Q: How can a small protein grip a mostly helical surface where oily side chains lie among charged ones?

A: It has to cover the nonpolar groups while leaving the charges either paired or in water. That is the problem on TsaE, a tRNA threonylcarbamoyladenosine biosynthesis protein from Sulfurovum. All structures and outcomes here are computer predictions, untested by experiment.

Q: The target sequence is: MQTKITVSLQNISSVAKKLKELLPQNCIIFLNGTLASGKTTLTKAIVKEFGNLDSVTSPTFSLQNIYGNNIFHYDLYRVGFDEIMDLGLYEEFDKNGWHIVEWANPKLKTFLESAGYNTFNISINILDLNSREYILGA

The starting binder, an 82-residue minibinder, is: DDDDDDDDDEERLFRAIIRLAERYNRGGINSPAAFREMAADFLEIFREIVRSGGSRARRSLIRMALAAFLIMARRYLRRLAQ

Co-folded model of the target and the binder:
Amino acid sequence: MQTKITVSLQNISSVAKKLKELLPQNCIIFLNGTLASGKTTLTKAIVKEFGNLDSVTSPTFSLQNIYGNNIFHYDLYRVGFDEIMDLGLYEEFDKNGWHIVEWANPKLKTFLESAGYNTFNISINILDLNSREYILGA
Amino acid sequence: DDDDDDDDDEERLFRAIIRLAERYNRGGINSPAAFREMAADFLEIFREIVRSGGSRARRSLIRMALAAFLIMARRYLRRLAQ
Repeated sequence: MQTKITVSLQNISSVAKKLKELLPQNCIIFLNGTLASGKTTLTKAIVKEFGNLDSVTSPTFSLQNIYGNNIFHYDLYRVGFDEIMDLGLYEEFDKNGWHIVEWANPKLKTFLESAGYNTFNISINILDLNSREYILGA
Repeated sequence: DDDDDDDDDEERLFRAIIRLAERYNRGGINSPAAFREMAADFLEIFREIVRSGGSRARRSLIRMALAAFLIMARRYLRRLAQ
């Protein structure tokens, strides 16, 4: 069953609040969407909802940023599956908290799902300049 | 859409690892005998990766199979500690 939420971007905090209500304390969240769809914007809203207001910045050139001790943020745009495995990045997903993954590799998704991690997909669709549709379909 | 032969071997082995992870995630590991069976299955997949006709020691596939095995083993050990 899918949950669809349509909001203007200035109301993105309502999406973050809803996700916090719906999703478990420990999970992997794959953010799917085109460039400029708002993946990082949603990530910032989620981090803010967990109370980390001034700790959220754009990734600083690492594959992972950590906010507080319970939100792990990944941007995997520049890496393929072989590099993800070579770096041992998959080991991070055992840590307690929310793992928010932008640009997840399809093989990584399949692997984590098969291994029994609690995974959720959020698709972000651009409706117009100021509106997005968020589809939770895990 | 023409696949490389190396890609076909890698895809087959990738899917074999996925099926193995799904089997033991789904059924659980509830006894020492089940753990030994799981370990034997993963050992065989390691041997197949090493012997494969493409890249024989595909580092990412080996790491993936090891990761899957360790995830299942840790879950078994946690159940024993309860």

How do they meet?

A: The binder's first helix lies against the target's Lys107, Thr110 and Ser114, and its third crosses Phe81, Tyr90, Phe111 and Ala115. Below, residues numbered 81 or higher are the target's, and lower ones are the binder's unless stated. Each variant is built on the reference, the best design so far.

Q: Is predicted binding gained or reduced with L43G and A68L?

A: Gained, and this becomes the reference. Ala68 touched only the target's Phe111, while the longer Leu68 also reaches Ala115, plausibly filling a nonpolar gap. Position 43, on the second helix, has no lasting target contact either way, though its contribution cannot be separated.

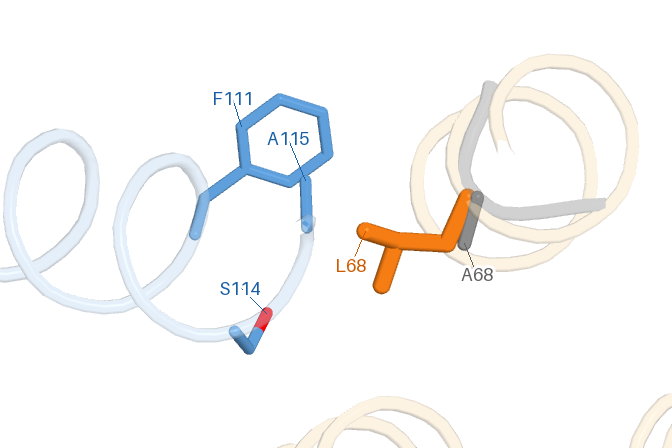
A68L is shown near the target's Phe111, Ser114 and Ala115, with the old side chain gray, the new one orange and target residues blue. These views use one predicted model apiece and draw its polar contacts as dashes; the text goes by what most predictions agree on, which may be fewer bonds.

Q: Are I18Q, E22M and M64N expected to increase affinity?

A: No change is expected, so the reference stays. Gln18 and Met22 keep their predecessors' contacts around the target's Ser114. Asn64 loses Met85 but still meets Phe81 and Phe111. Some polarity seems tolerable at 18 and 64.

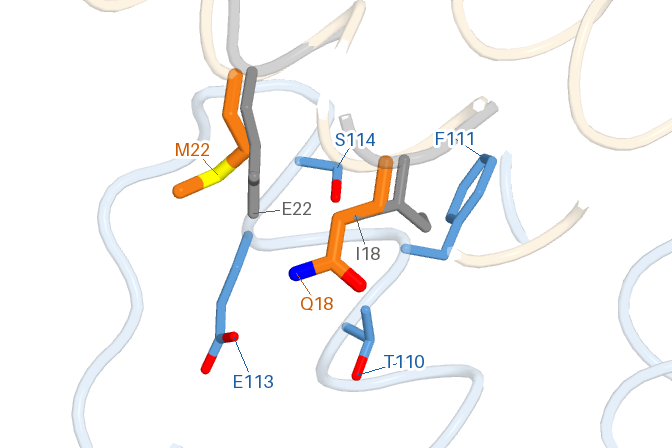
I18Q and E22M are shown with the target's Thr110, Phe111, Glu113 and Ser114.

Q: What is the expected effect of A21G, I71Q and R75L?

A: Much weaker binding. Gly21 only grazes the target's Ser114, polar Gln71 gives up isoleucine's snug contact with Ala115 and Tyr117, and Leu75 cannot make arginine's hydrogen bond to the Ala115 backbone. Any of these could matter.

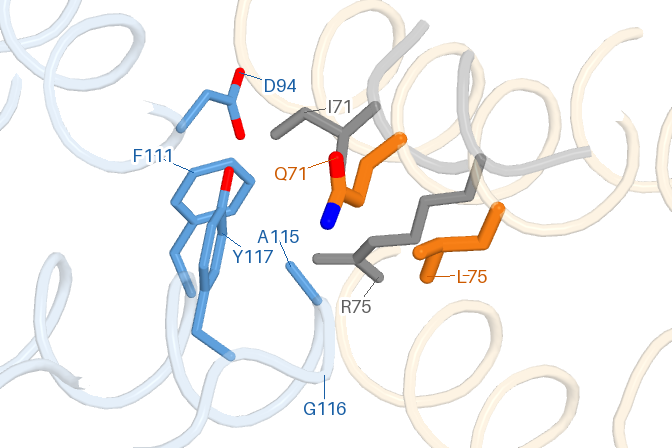
I71Q and R75L are shown with the target's Asp94, Phe111, Ala115, Gly116 and Tyr117.

Q: Do N25A and L68F tend to improve or spoil predicted binding?

A: They seem to do neither, and are not kept. Ala25 trades hydrogen bonds to the backbone of the target's Ser114 and Ala115 for simple contact with Ala115. Phe68 adds Ser114, but Ile71 loses Ala115, so gains and losses may cancel.

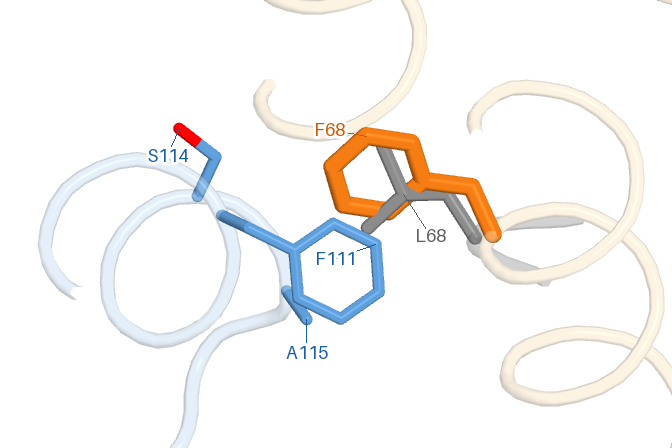
L68F is shown with the target's Phe111, Ser114 and Ala115.

Q: Compared with the reference, do F14W, S60I and L68V improve binding?

A: No, predicted binding declines. Trp14 loses the target's Phe81, Ile60 touches Asp82 without serine's hydrogen bond, and the shorter Val68 no longer reaches Ala115. An oily group beside aspartate is probably a poor replacement for a hydroxyl.

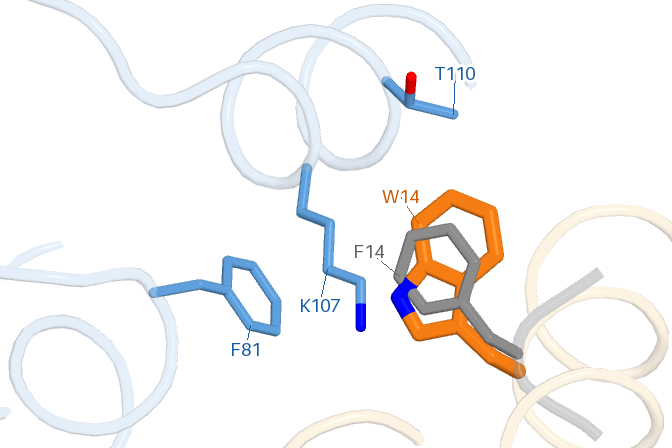
F14W is shown with the target's Phe81, Lys107 and Thr110.

Q: Do E11D and L68F make the binder stickier?

A: No, it is predicted to be less sticky. Phe68 again adds the target's Ser114, while Ala21 loses Ser114 and Ile71 loses Ala115. Position 11 has no stable contact before or after. Since L68F also appeared in a neutral variant, the cause is unclear.

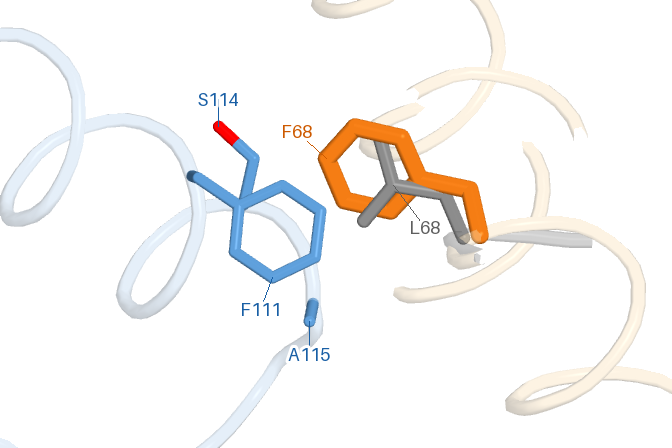
L68F is shown beside the target's Phe111, Ser114 and Ala115.

Q: Is predicted binding gained or reduced with E10D, A21H and R63K?

A: Sharply reduced, with no reliable bound arrangement to inspect. In the reference, Glu10 brushes the target's Lys107, Ala21 rests against Ser114, and Arg63 contacts Met85 and Asp86, hydrogen bonding to the Met85 backbone. Histidine may be too bulky at 21, and lysine offers fewer hydrogen bonds than arginine.

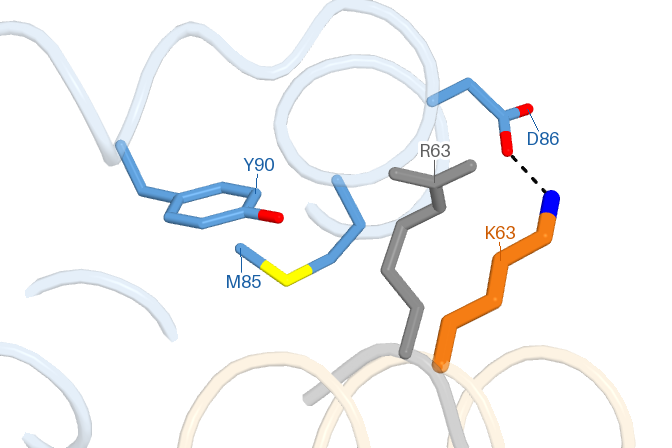
R63K is shown with the target's Met85, Asp86 and Tyr90.

Q: Are A21F, N25D and M64H expected to increase affinity?

A: No, a large decrease is expected, and the complex is again uncertain. Phe21 may crowd the target's Ser114, Asp25 cannot donate asparagine's hydrogen bonds, and His64 puts a polar ring where methionine met Phe81, Met85 and Phe111.

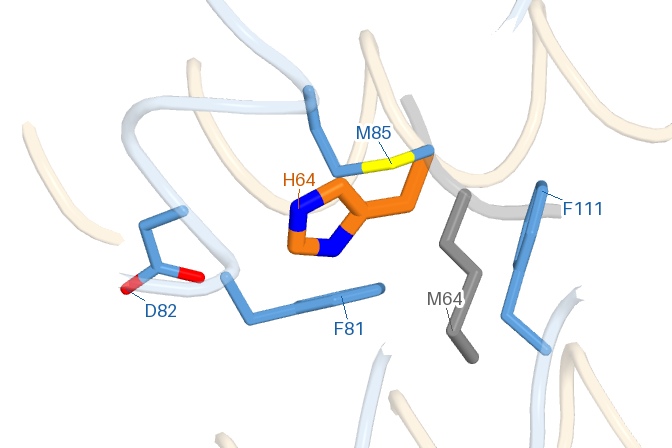
M64H is shown with the target's Phe81, Asp82, Met85 and Phe111.

Q: What is the expected effect of F14L and N25E?

A: Greatly diminished binding. Leu14 loses phenylalanine's hold on the target's Phe81, Lys107 and Thr110. Glu25 touches Gly116 but drops the backbone hydrogen bonds. Ile18 and Glu22 also leave Ser114, suggesting that the first helix loosens.

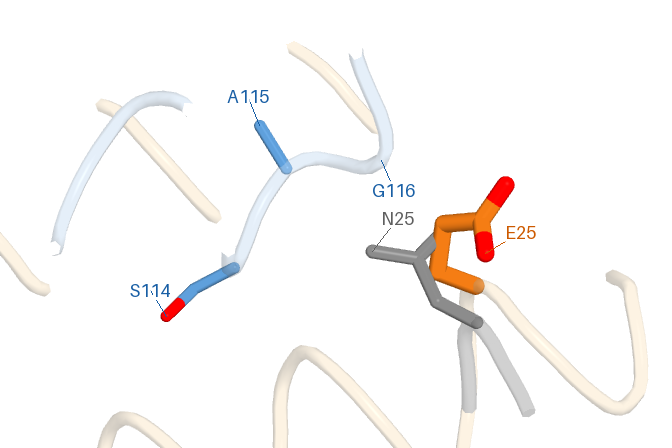
N25E is shown with the target's Ser114, Ala115 and Gly116.

Q: Do A21E and I71L tend to improve or spoil predicted binding?

A: They spoil it badly, leaving no dependable placement. Glu21 brings bulk and charge where a methyl group met the target's Ser114, and Leu71 reshapes the side chain that lay against Ala115 and Tyr117. Every variant so far that replaces Ala21 fares far worse, though always with other edits.

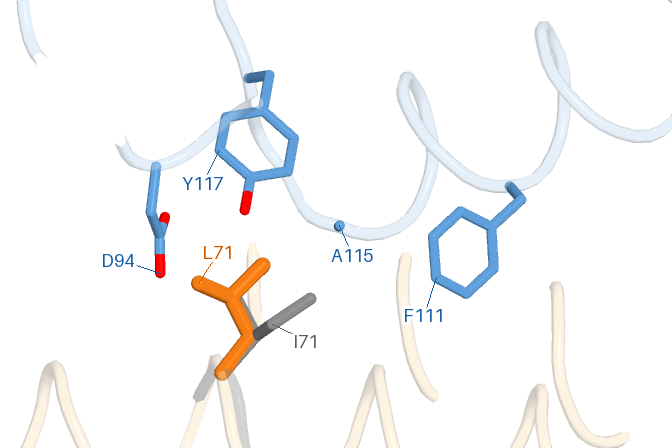
I71L is shown with the target's Asp94, Phe111, Ala115 and Tyr117, with the variant laid onto the earlier design's pose.

Q: Against the reference, do I18L, S60A and A67M improve binding?

A: No, predicted binding falls steeply. Leu18 keeps the target's Thr110 and Ser114, and Met67 keeps Tyr90 and Phe111, but Ala60 loses the hydrogen bond to Asp82. Arg63 and Ile71 also shed contacts, perhaps because the larger Met67 props the helix away.

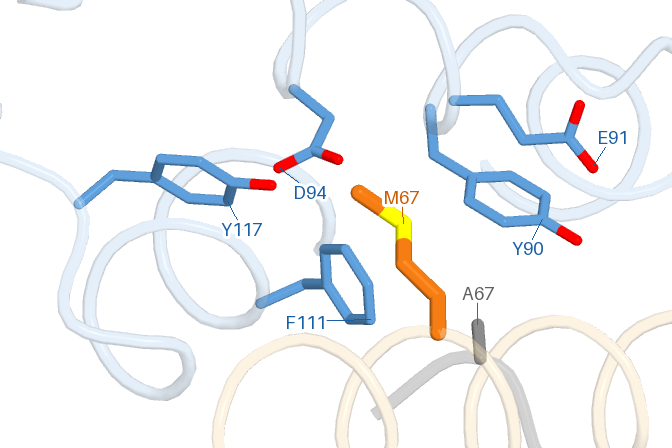
A67M is shown with the target's Tyr90, Glu91, Asp94, Phe111 and Tyr117.

Q: Do A67P and I71L make the binder stickier?

A: No, less sticky in the prediction. Pro67 adds the target's Met85, Leu71 moves from Ala115 and Tyr117 to Tyr90 and Phe111, and Phe14 loses Phe81 and Lys107. Proline lacks the backbone hydrogen that a helix needs, so distortion may contribute.

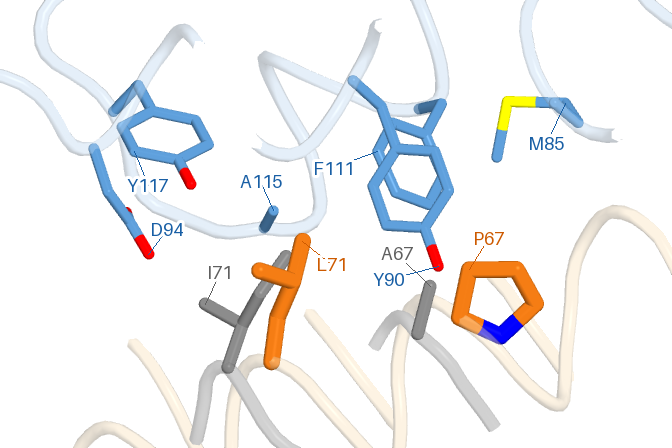
I71L and A67P are shown with the target's Met85, Tyr90, Asp94, Phe111, Ala115 and Tyr117.

Q: Is predicted binding gained or reduced with E22R, N25A and M64T?

A: Gained, and this is the new reference. Arg22 still touches the target's Ser114 and forms a salt bridge with Glu113, which glutamate would tend to repel. Ala25 gives up its backbone hydrogen bonds, and Thr64 keeps only Phe111. The new charge pair is a plausible explanation, but is not tested alone.

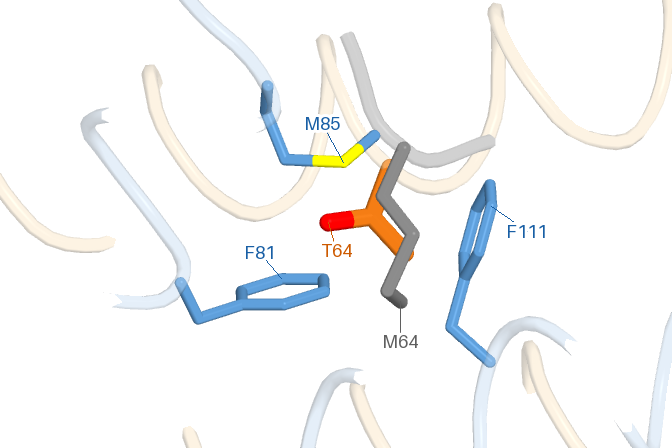
M64T is shown with the target's Phe81, Met85 and Phe111.

Q: Are E10Q, R22L and S60D expected to increase affinity?

A: No, a decrease is expected. Gln10 loses the reference's salt bridge with the target's Lys107, and Leu22 loses the one with Glu113. Asp60 replaces a hydrogen bond to Asp82 with a nearby like charge. All three look electrostatically unfavorable.

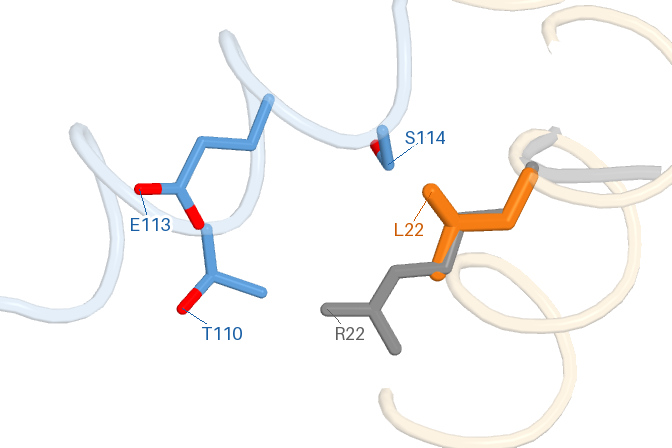
R22L is shown with the target's Thr110, Glu113 and Ser114.

Q: What is the expected effect of L68F and M72L?

A: Essentially none, so the reference stands. Phe68 adds the target's Ser114, while Leu72 loses methionine's contact with Ala115. Arg22 swaps its Glu113 salt bridge for a hydrogen bond to Ser114, so that bridge may be replaceable.

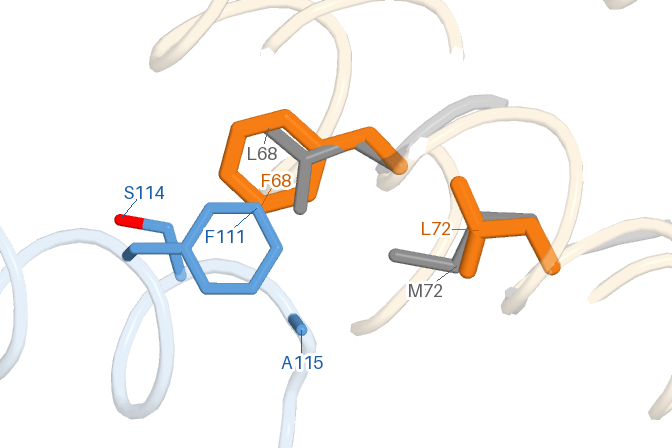
L68F and M72L are shown with the target's Phe111, Ser114 and Ala115.

Q: Do I18A and A67G tend to improve or spoil predicted binding?

A: They spoil it greatly. Ala18 hardly reaches the target's Thr110 and Ser114, Gly67 only skims Tyr90 and Phe111, and Arg22 loses Glu113. Trimming both helices probably leaves gaps, and glycine also tends to destabilize a helix.

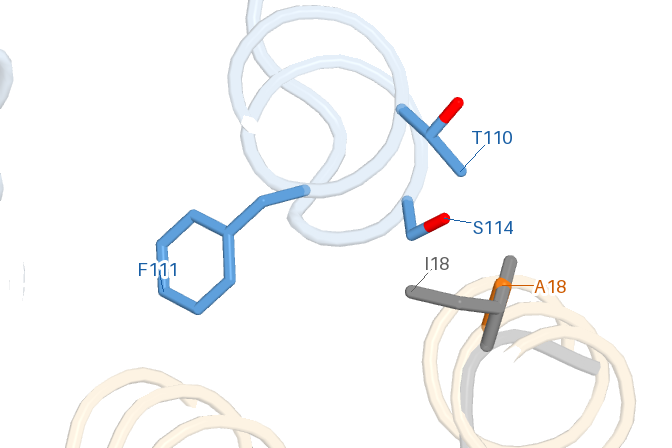
I18A is shown with the target's Thr110, Phe111 and Ser114.

Q: Compared with the reference, do S60D and M72P improve binding?

A: No, predicted binding is far weaker, and the binder docks differently. Asp60 abandons the target's Asp82 and hydrogen bonds to the backbone of the target's Thr60 and Phe61. Pro72 loses Ala115. Charge repulsion and a disrupted third helix could both contribute.

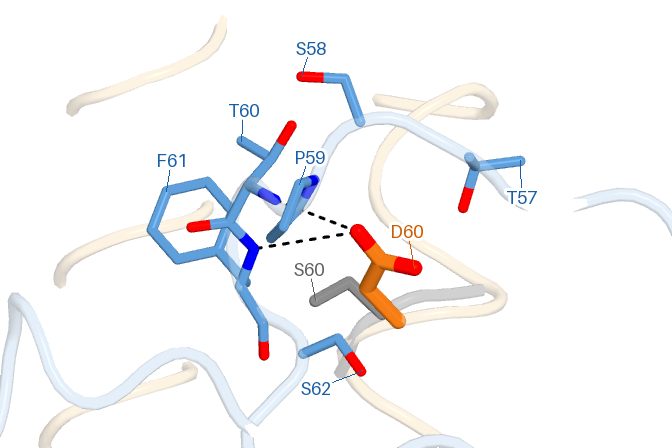
S60D is shown with the target's Thr57, Ser58, Pro59, Thr60, Phe61 and Ser62, with the old binder laid onto the new pose.

Q: Which design is best overall?

A: The one carrying L43G, A68L, E22R, N25A and M64T. It is predicted to bind far better than the start, with a confidently modelled interface.

Its sequence is: DDDDDDDDDEERLFRAIIRLARRYARGGINSPAAFREMAADFGEIFREIVRSGGSRARRSLIRTALALFLIMARRYLRRLAQ

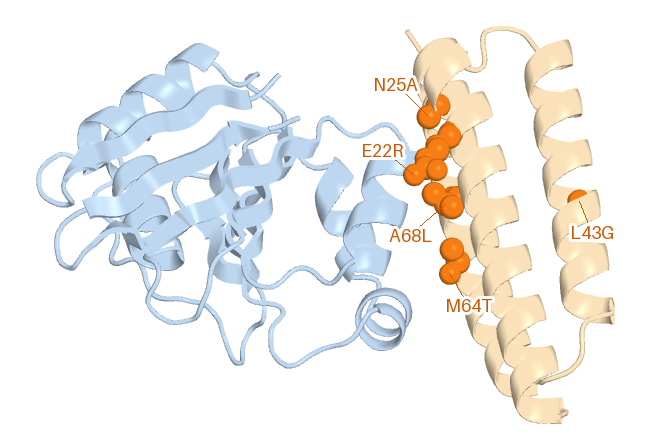
The final complex shows the target in pale blue, the binder in pale orange and side chains that differ from the start as orange spheres.

Q: What does this target want from a binder?

A: Since edits always come in groups, each position's role is an inference. The predictions favor a closely fitted nonpolar core around the target's Phe111, Ser114 and Ala115: small alanines at binder positions 21 and 67, leucine at 68, isoleucine at 71 and a side chain larger than alanine at 18. Phe14 covers the target's Phe81 and Lys107, while 25 and 64 can be small.

Around that core, they favor complementary polar partners: Glu10 for the target's Lys107, Arg22 for Glu113, Ser60 for Asp82, Arg63 for Asp86, Arg74 and Arg78 for Asp94, and Arg75 for the Ala115 backbone. They disfavor acidic residues at 25 and 60, bulk or glycine at 21 and 67, and proline within the third helix.